Engineer: The target is large ribosomal subunit protein uL24 from Planctomycetota, or possibly one domain of it: MNFRINDEVIVISGASKGHQGKIIKIDRDAKKVIVEGAAKVWKHVRQSQKNPQGGRLSKEMPISASNVMIVDPSTGKPSRIGLRFLQDGSKERFAKQSGTSLGQVSPAKSSRAAK

The starting binder is a nanobody, numbered sequentially rather than by an antibody scheme: QVQLVESGGGSVQAGGSLRLSCAASGRTSSIISMAWFRQAPGKERENVAVIIIATGGAYYAESVKGRFTISRDNAKNTVYLQMNSLKPEDTAVYYCAAVVFIDLADGSFSDEQYWGQGTQVTVSS

Backbone model:
Amino acid sequence: MNFRINDEVIVISGASKGHQGKIIKIDRDAKKVIVEGAAKVWKHVRQSQKNPQGGRLSKEMPISASNVMIVDPSTGKPSRIGLRFLQDGSKERFAKQSGTSLGQVSPAKSSRAAK
Amino acid sequence: QVQLVESGGGSVQAGGSLRLSCAASGRTSSIISMAWFRQAPGKERENVAVIIIATGGAYYAESVKGRFTISRDNAKNTVYLQMNSLKPEDTAVYYCAAVVFIDLADGSFSDEQYWGQGTQVTVSS
């Protein structure tokens, strides 16, 4: 999956559908992400030194990466992510909806540079 | 439903500045992004700047980079376009737009774009 921490996303499916936020955690093996403020559940937490009051706490739970899309910066609409190589040999993510760059994922290598 | 009201348009000499405002009302929590478009007489409407409401991330058309700045005030549900170093070519009706996330009954979604009525900007040489 092509998401990165701090990607601006919207949840398009599931219980958190319509929620917008930044990706704060990625689990690439499980193909899940945590989106700030999304999929909050109440957990019962026993009293401890870390949680001296105990009780119920709200936590963001992982959601399937297939249930989120980035927000295309040039159109403001939900989009899937594509990958491409630029003429200088660098690799970038782009919003498939408009073709707008989402930033470099790998630096240019001299063997891939066109000129 | 989202309603958009632009303000701040007017006439200014070349090299001058104006600040446009767009106040959003209605279901503003479903707004993904807001944008400024402009349309000069005889030309097609063009995108000028986009701001993502949740994060403040901004994008600009090449013709305005370095001269225009889009910003937001989420407490007021308002976005601004600060226009500096204005040129006669910037003369147009400026429109505010918002992209809204719509939850559909069949479990899918749509994204819809809502428009303000526009505000005139005139830059004289």

Where do they meet?

Analyst: At a target surface that includes strand residues Glu8, Ile10, Gln20, Met69, Val71 and Gly76 to Pro78, and loop residues Ile12, Lys17 and Pro73. All structures and binding outcomes here are computed predictions, not assay measurements. Each mutant is made from, and compared with, the best design so far, called the template.

Engineer: Would I32Q, in CDR1, be a step backward for this binder?

Analyst: Yes, predicted binding worsens sharply. Binder Ile32 rests against target Ile10, Gln20, Val71 and Pro78, whereas the mutant has no reliable placement. A polar amide probably suits this mostly hydrophobic patch poorly.

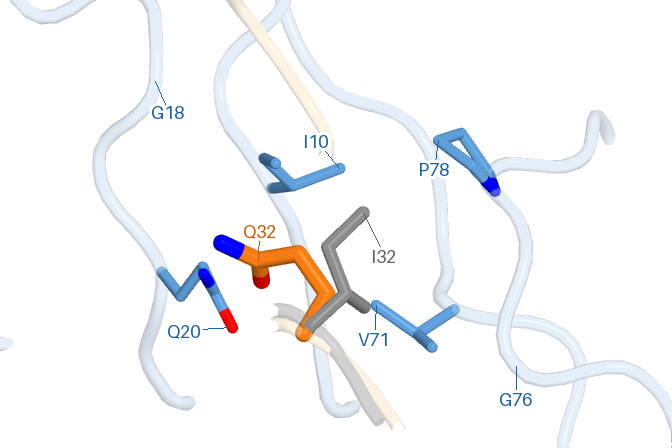
I32Q overlaid on the template's pose near target Ile10, Gln20, Val71 and Pro78, with the old side chain gray, the new one orange and target residues blue. These views use one predicted model apiece and draw its polar contacts as dashes; the text counts only contacts that most of the models share.

Engineer: Would F109W, in CDR3, disrupt binding?

Analyst: No, it greatly enhances predicted binding. Tryptophan meets the same target residues as phenylalanine: Ile12, Met69 and Pro78. Its larger ring may cover that nonpolar surface more fully. This mutant becomes the template.

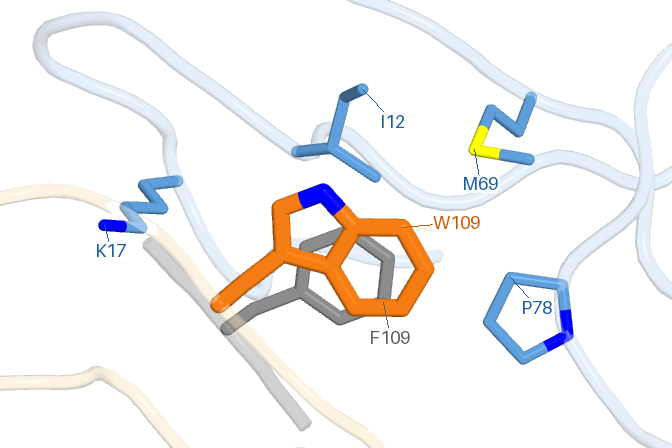
F109W beside target Ile12, Met69 and Pro78.

Engineer: Does binding survive S33T, in CDR1, intact?

Analyst: No, it is predicted to weaken severely. Binder Ser33 lies against target Gly76 and hydrogen-bonds to its backbone. Threonine keeps a hydroxyl, yet the complex becomes uncertain, suggesting too little room for the extra methyl.

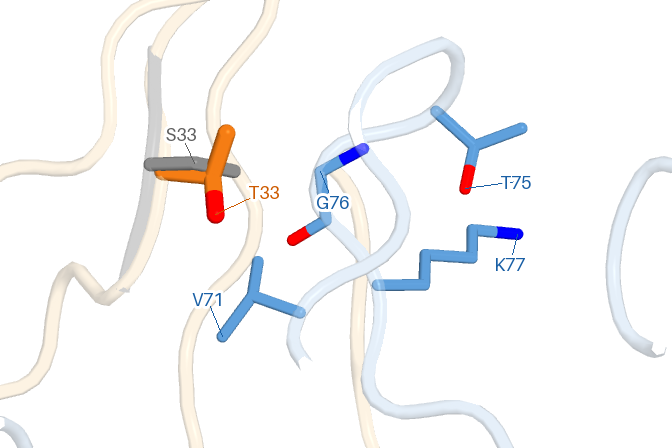
S33T overlaid on the template's pose near target Gly76.

Engineer: Would I31R in CDR1, with T55F in CDR2, set the binder back?

Analyst: Yes, a long way in the prediction. Binder Ile31 makes a backbone hydrogen bond to target Gln20, while Thr55 hydrogen-bonds to target Glu8 and touches Gly21 and Lys22. No dependable pose emerges for the pair. Phenylalanine cannot keep a hydroxyl bond, but either substitution could be responsible.

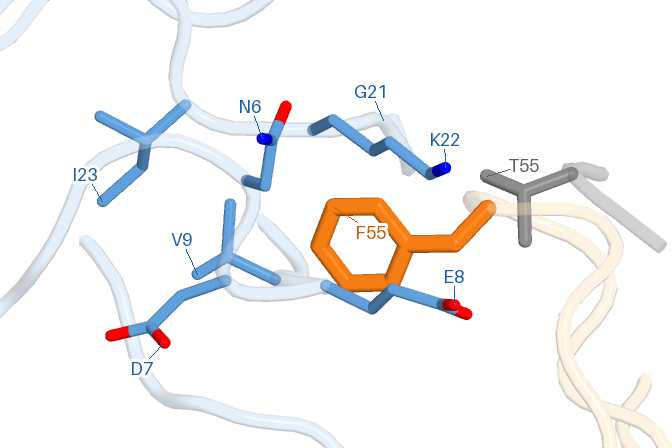
T55F overlaid on the template's pose near target Glu8, Gly21 and Lys22.

Engineer: Would Y59S, in CDR2, disrupt binding?

Analyst: Yes, the predicted disruption is severe. In this template, binder Tyr59 hydrogen-bonds to target Glu8 and leans on Pro73. Serine is probably too short to do either, and the mutant cannot be placed with confidence.

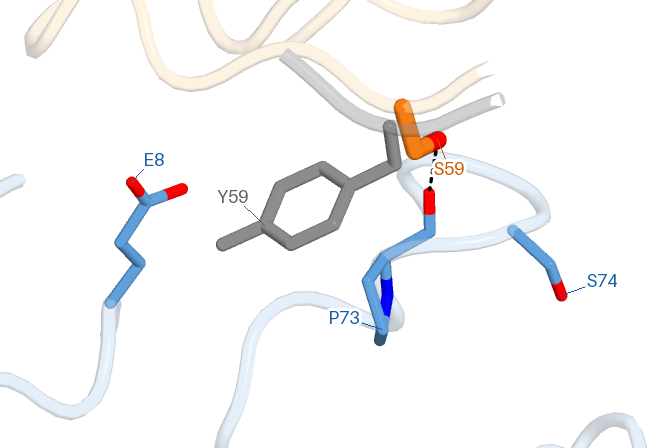
Y59S with target Glu8, Pro73 and Ser74.

Engineer: Does binding survive A54T in CDR2 together with S108G in CDR3?

Analyst: No, it is expected to weaken greatly. Binder Ala54 touches target Gln20, and the backbone of Ser108 hydrogen-bonds to target Lys17. The mutant's pose is uncertain. Threonine might crowd its neighbor or glycine might loosen the loop; the effects cannot be separated.

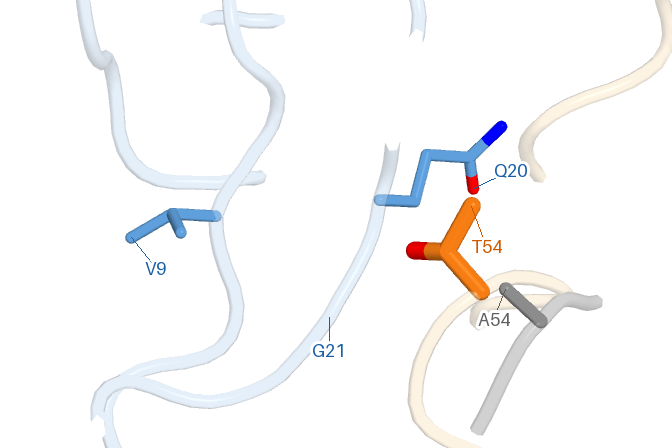
A54T overlaid on the template's pose near target Gln20.

Engineer: Would D111Y, in CDR3, be a step backward?

Analyst: No, a predicted step forward. Binder Asp111 contacts only target Pro78 in this template, while tyrosine lies against both Lys77 and Pro78. An aromatic ring plausibly suits proline and the hydrocarbon part of lysine better than a short carboxylate does. The template now carries Trp109 and Tyr111.

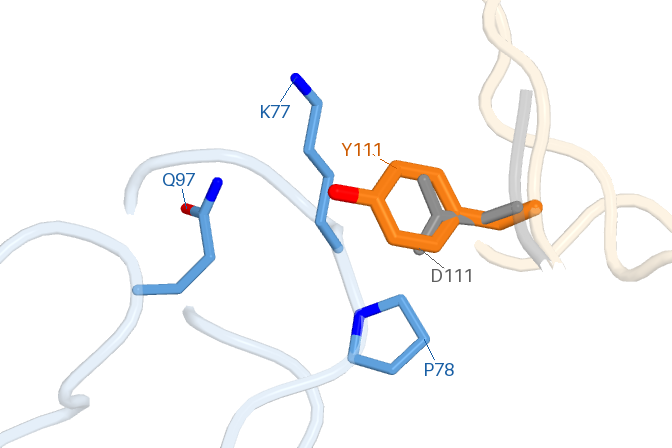
D111Y beside target Lys77, Pro78 and Gln97.

Engineer: Would S33Y interfere with binding?

Analyst: Yes, heavily, according to the prediction. Serine's close fit against target Gly76 gives way to an unreliable pose. As with threonine, a hydroxyl is not enough, and bulk is the likely problem.

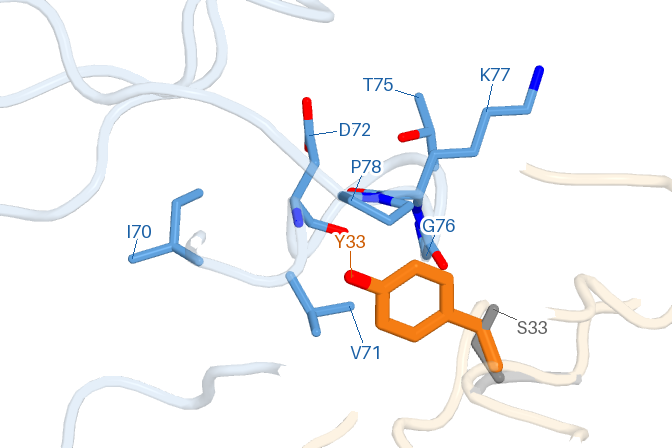
S33Y overlaid on the template's pose near target Val71, Thr75 and Gly76.

Engineer: Does binding come through I32S intact?

Analyst: No, modelled binding falls steeply, with no trustworthy pose. Serine presumably cannot replace isoleucine's packing against target Ile10, Val71 and Pro78. Like glutamine, it puts a polar group on a greasy surface.

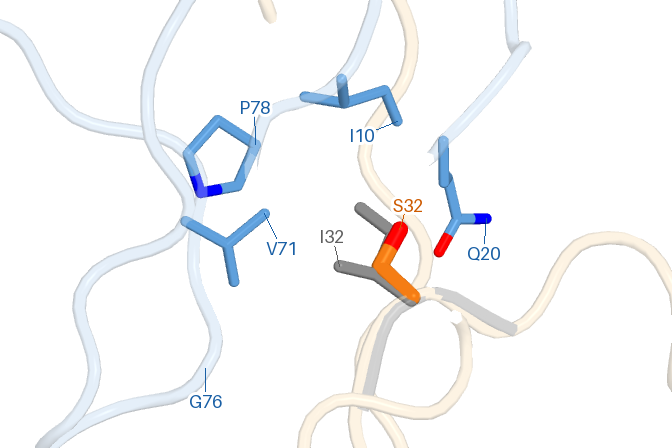
I32S overlaid on the template's pose near target Ile10, Val71 and Pro78.

Engineer: Would G57S with A58P, both in CDR2, be a step backward?

Analyst: No, the pair is a predicted step forward. Binder Gly57 only grazes target Glu8, whereas serine hydrogen-bonds to it. Neither alanine nor proline at 58 makes lasting target contact, though proline may stiffen the loop. The credit cannot be divided, and both join the template.

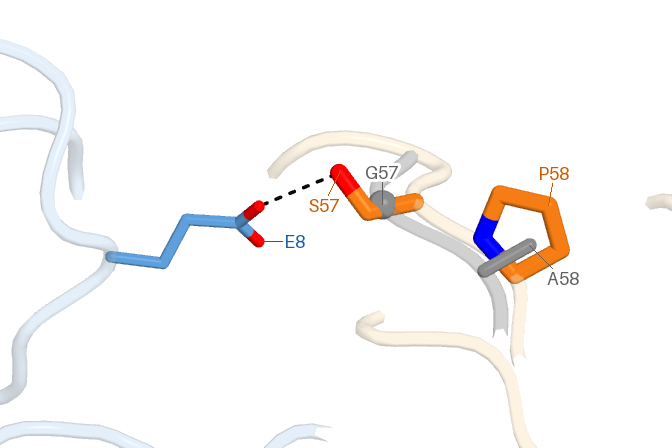
G57S and A58P with target Glu8.

Engineer: Would S33I, with F101H in CDR3, disrupt binding?

Analyst: Yes, predicted binding suffers badly, and the placement is uncertain. Isoleucine lacks the hydroxyl that binder Ser33 offers target Gly76. Histidine is more polar than Phe101, which nestles against target Ile10, Ile12, Lys17 and Gly18. Either change could account for the loss.

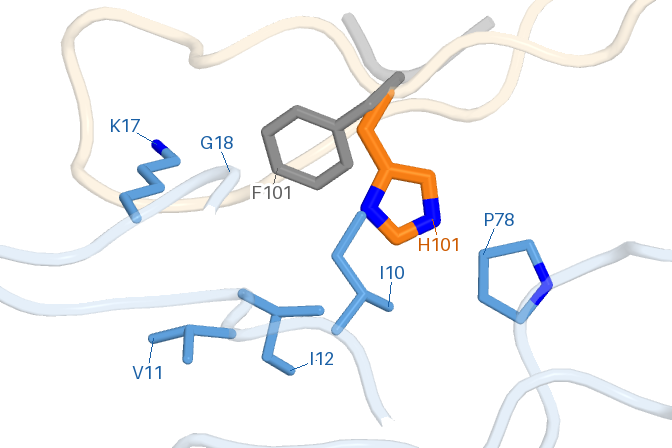
F101H overlaid on the template's pose near target Ile10, Ile12, Lys17 and Gly18.

Engineer: Does binding survive V50Y, in CDR2, intact?

Analyst: No, it weakens greatly in the prediction. Binder Val50 just brushes target Pro73 through Gly76. Tyrosine presses on Pro73, Ser74 and Gly76 and hydrogen-bonds to the backbones of Asp72 and Pro73. However, binder framework residue Asn47 loses its hydrogen bond to the target Ser74 backbone. The ring may disturb the surrounding fit, so added contacts need not help.

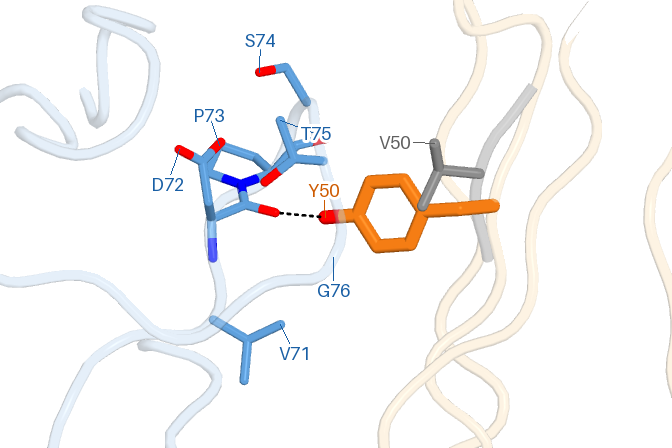
V50Y beside target Asp72, Pro73, Ser74 and Gly76.

Engineer: Would F101Y set the binder back?

Analyst: Yes, predicted binding worsens. Tyrosine keeps phenylalanine's contacts with target Ile10, Lys17 and Gly18 but loses Ile12. Its hydroxyl may shift the ring away from that nonpolar side chain.

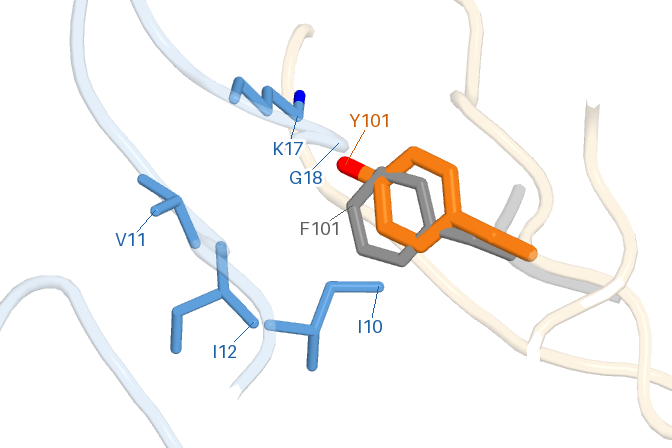
F101Y beside target Ile10, Ile12, Lys17 and Gly18.

Engineer: Would I32E with Y59F disrupt binding?

Analyst: Yes, severely in the prediction, leaving no credible pose. Glutamate brings charge to the hydrophobic patch under binder Ile32. Phenylalanine removes the hydroxyl from Tyr59, which now rests on target Pro73 and Ser74. The earlier substitutions at 32 make glutamate the likelier cause, but Y59F is untested alone.

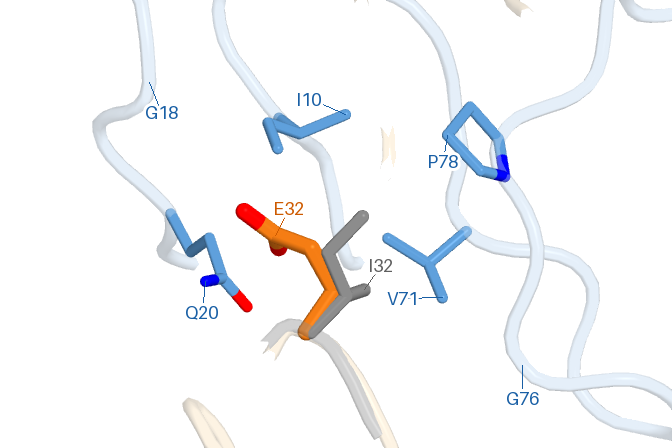
I32E overlaid on the template's pose near target Ile10, Gln20, Val71 and Pro78.

Engineer: Does binding survive L104Q, in CDR3, intact?

Analyst: Yes, predicted binding is about the same. Leucine and glutamine both only skim target Lys17, so the position probably contributes little. The template keeps leucine.

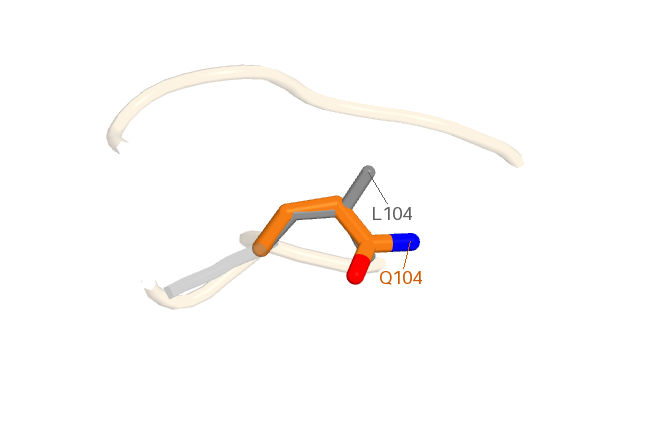
L104Q, with no target residue close enough to be drawn.

Engineer: Would S33G with S57Y be a step backward?

Analyst: Yes, a large predicted one, with the pose left unresolved. Glycine drops the hydroxyl that bonds to target Gly76, and tyrosine replaces the small serine bonded to target Glu8. Both losses are plausible causes, and neither is isolated.

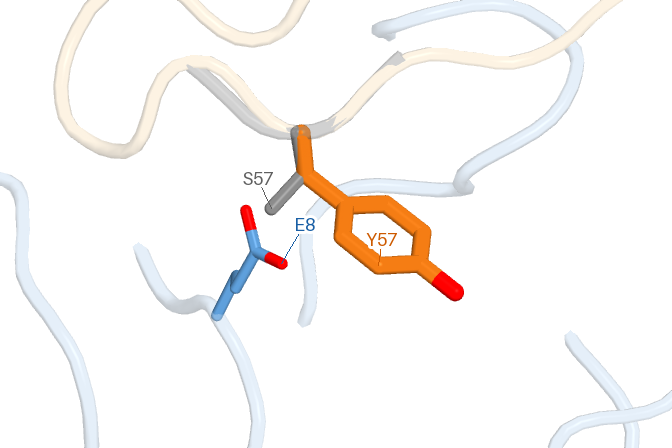
S57Y overlaid on the template's pose near target Glu8.

Engineer: Which design is best overall?

Analyst: The one carrying G57S, A58P, F109W and D111Y. Its predicted binding is far better than the starting binder's, and its interface is modelled with confidence. Its sequence is: QVQLVESGGGSVQAGGSLRLSCAASGRTSSIISMAWFRQAPGKERENVAVIIIATGSPYYAESVKGRFTISRDNAKNTVYLQMNSLKPEDTAVYYCAAVVFIDLADGSWSYEQYWGQGTQVTVSS

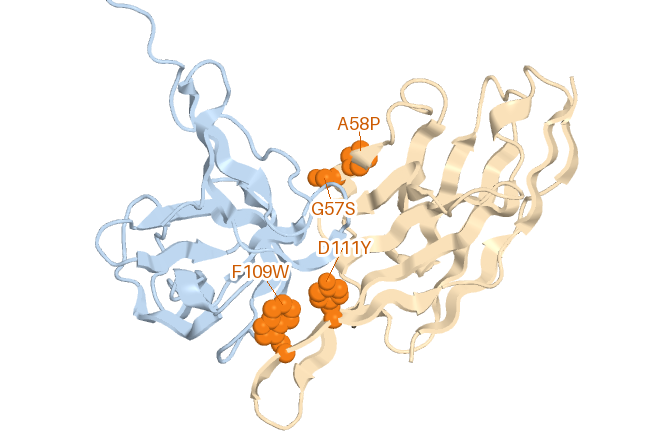
The final complex, with the target pale blue, the binder pale orange and the substituted side chains as orange spheres.

Engineer: What does this target want from a binder?

Analyst: The predictions favor a hydrophobic center: binder Ile32 on target Ile10, Val71 and Pro78, Phe101 on Ile10 and Ile12, and Trp109 on Ile12, Met69 and Pro78. Tyr111 extends that cover over target Lys77, and Tyr59 supplies a ring against Pro73.

Around this, they favor small hydroxyl side chains: binder Ser33 for the target Gly76 backbone, and Thr55 and Ser57 for Glu8, although those two were only changed in pairs. The best design also holds target Lys17 through a salt bridge from Asp103 and backbone hydrogen bonds from Gly107 and Ser108.

They disfavor polar residues at binder position 32, anything larger than serine at 33, a bulky ring at 50, shrinking Tyr59 to serine and adding a hydroxyl to Phe101.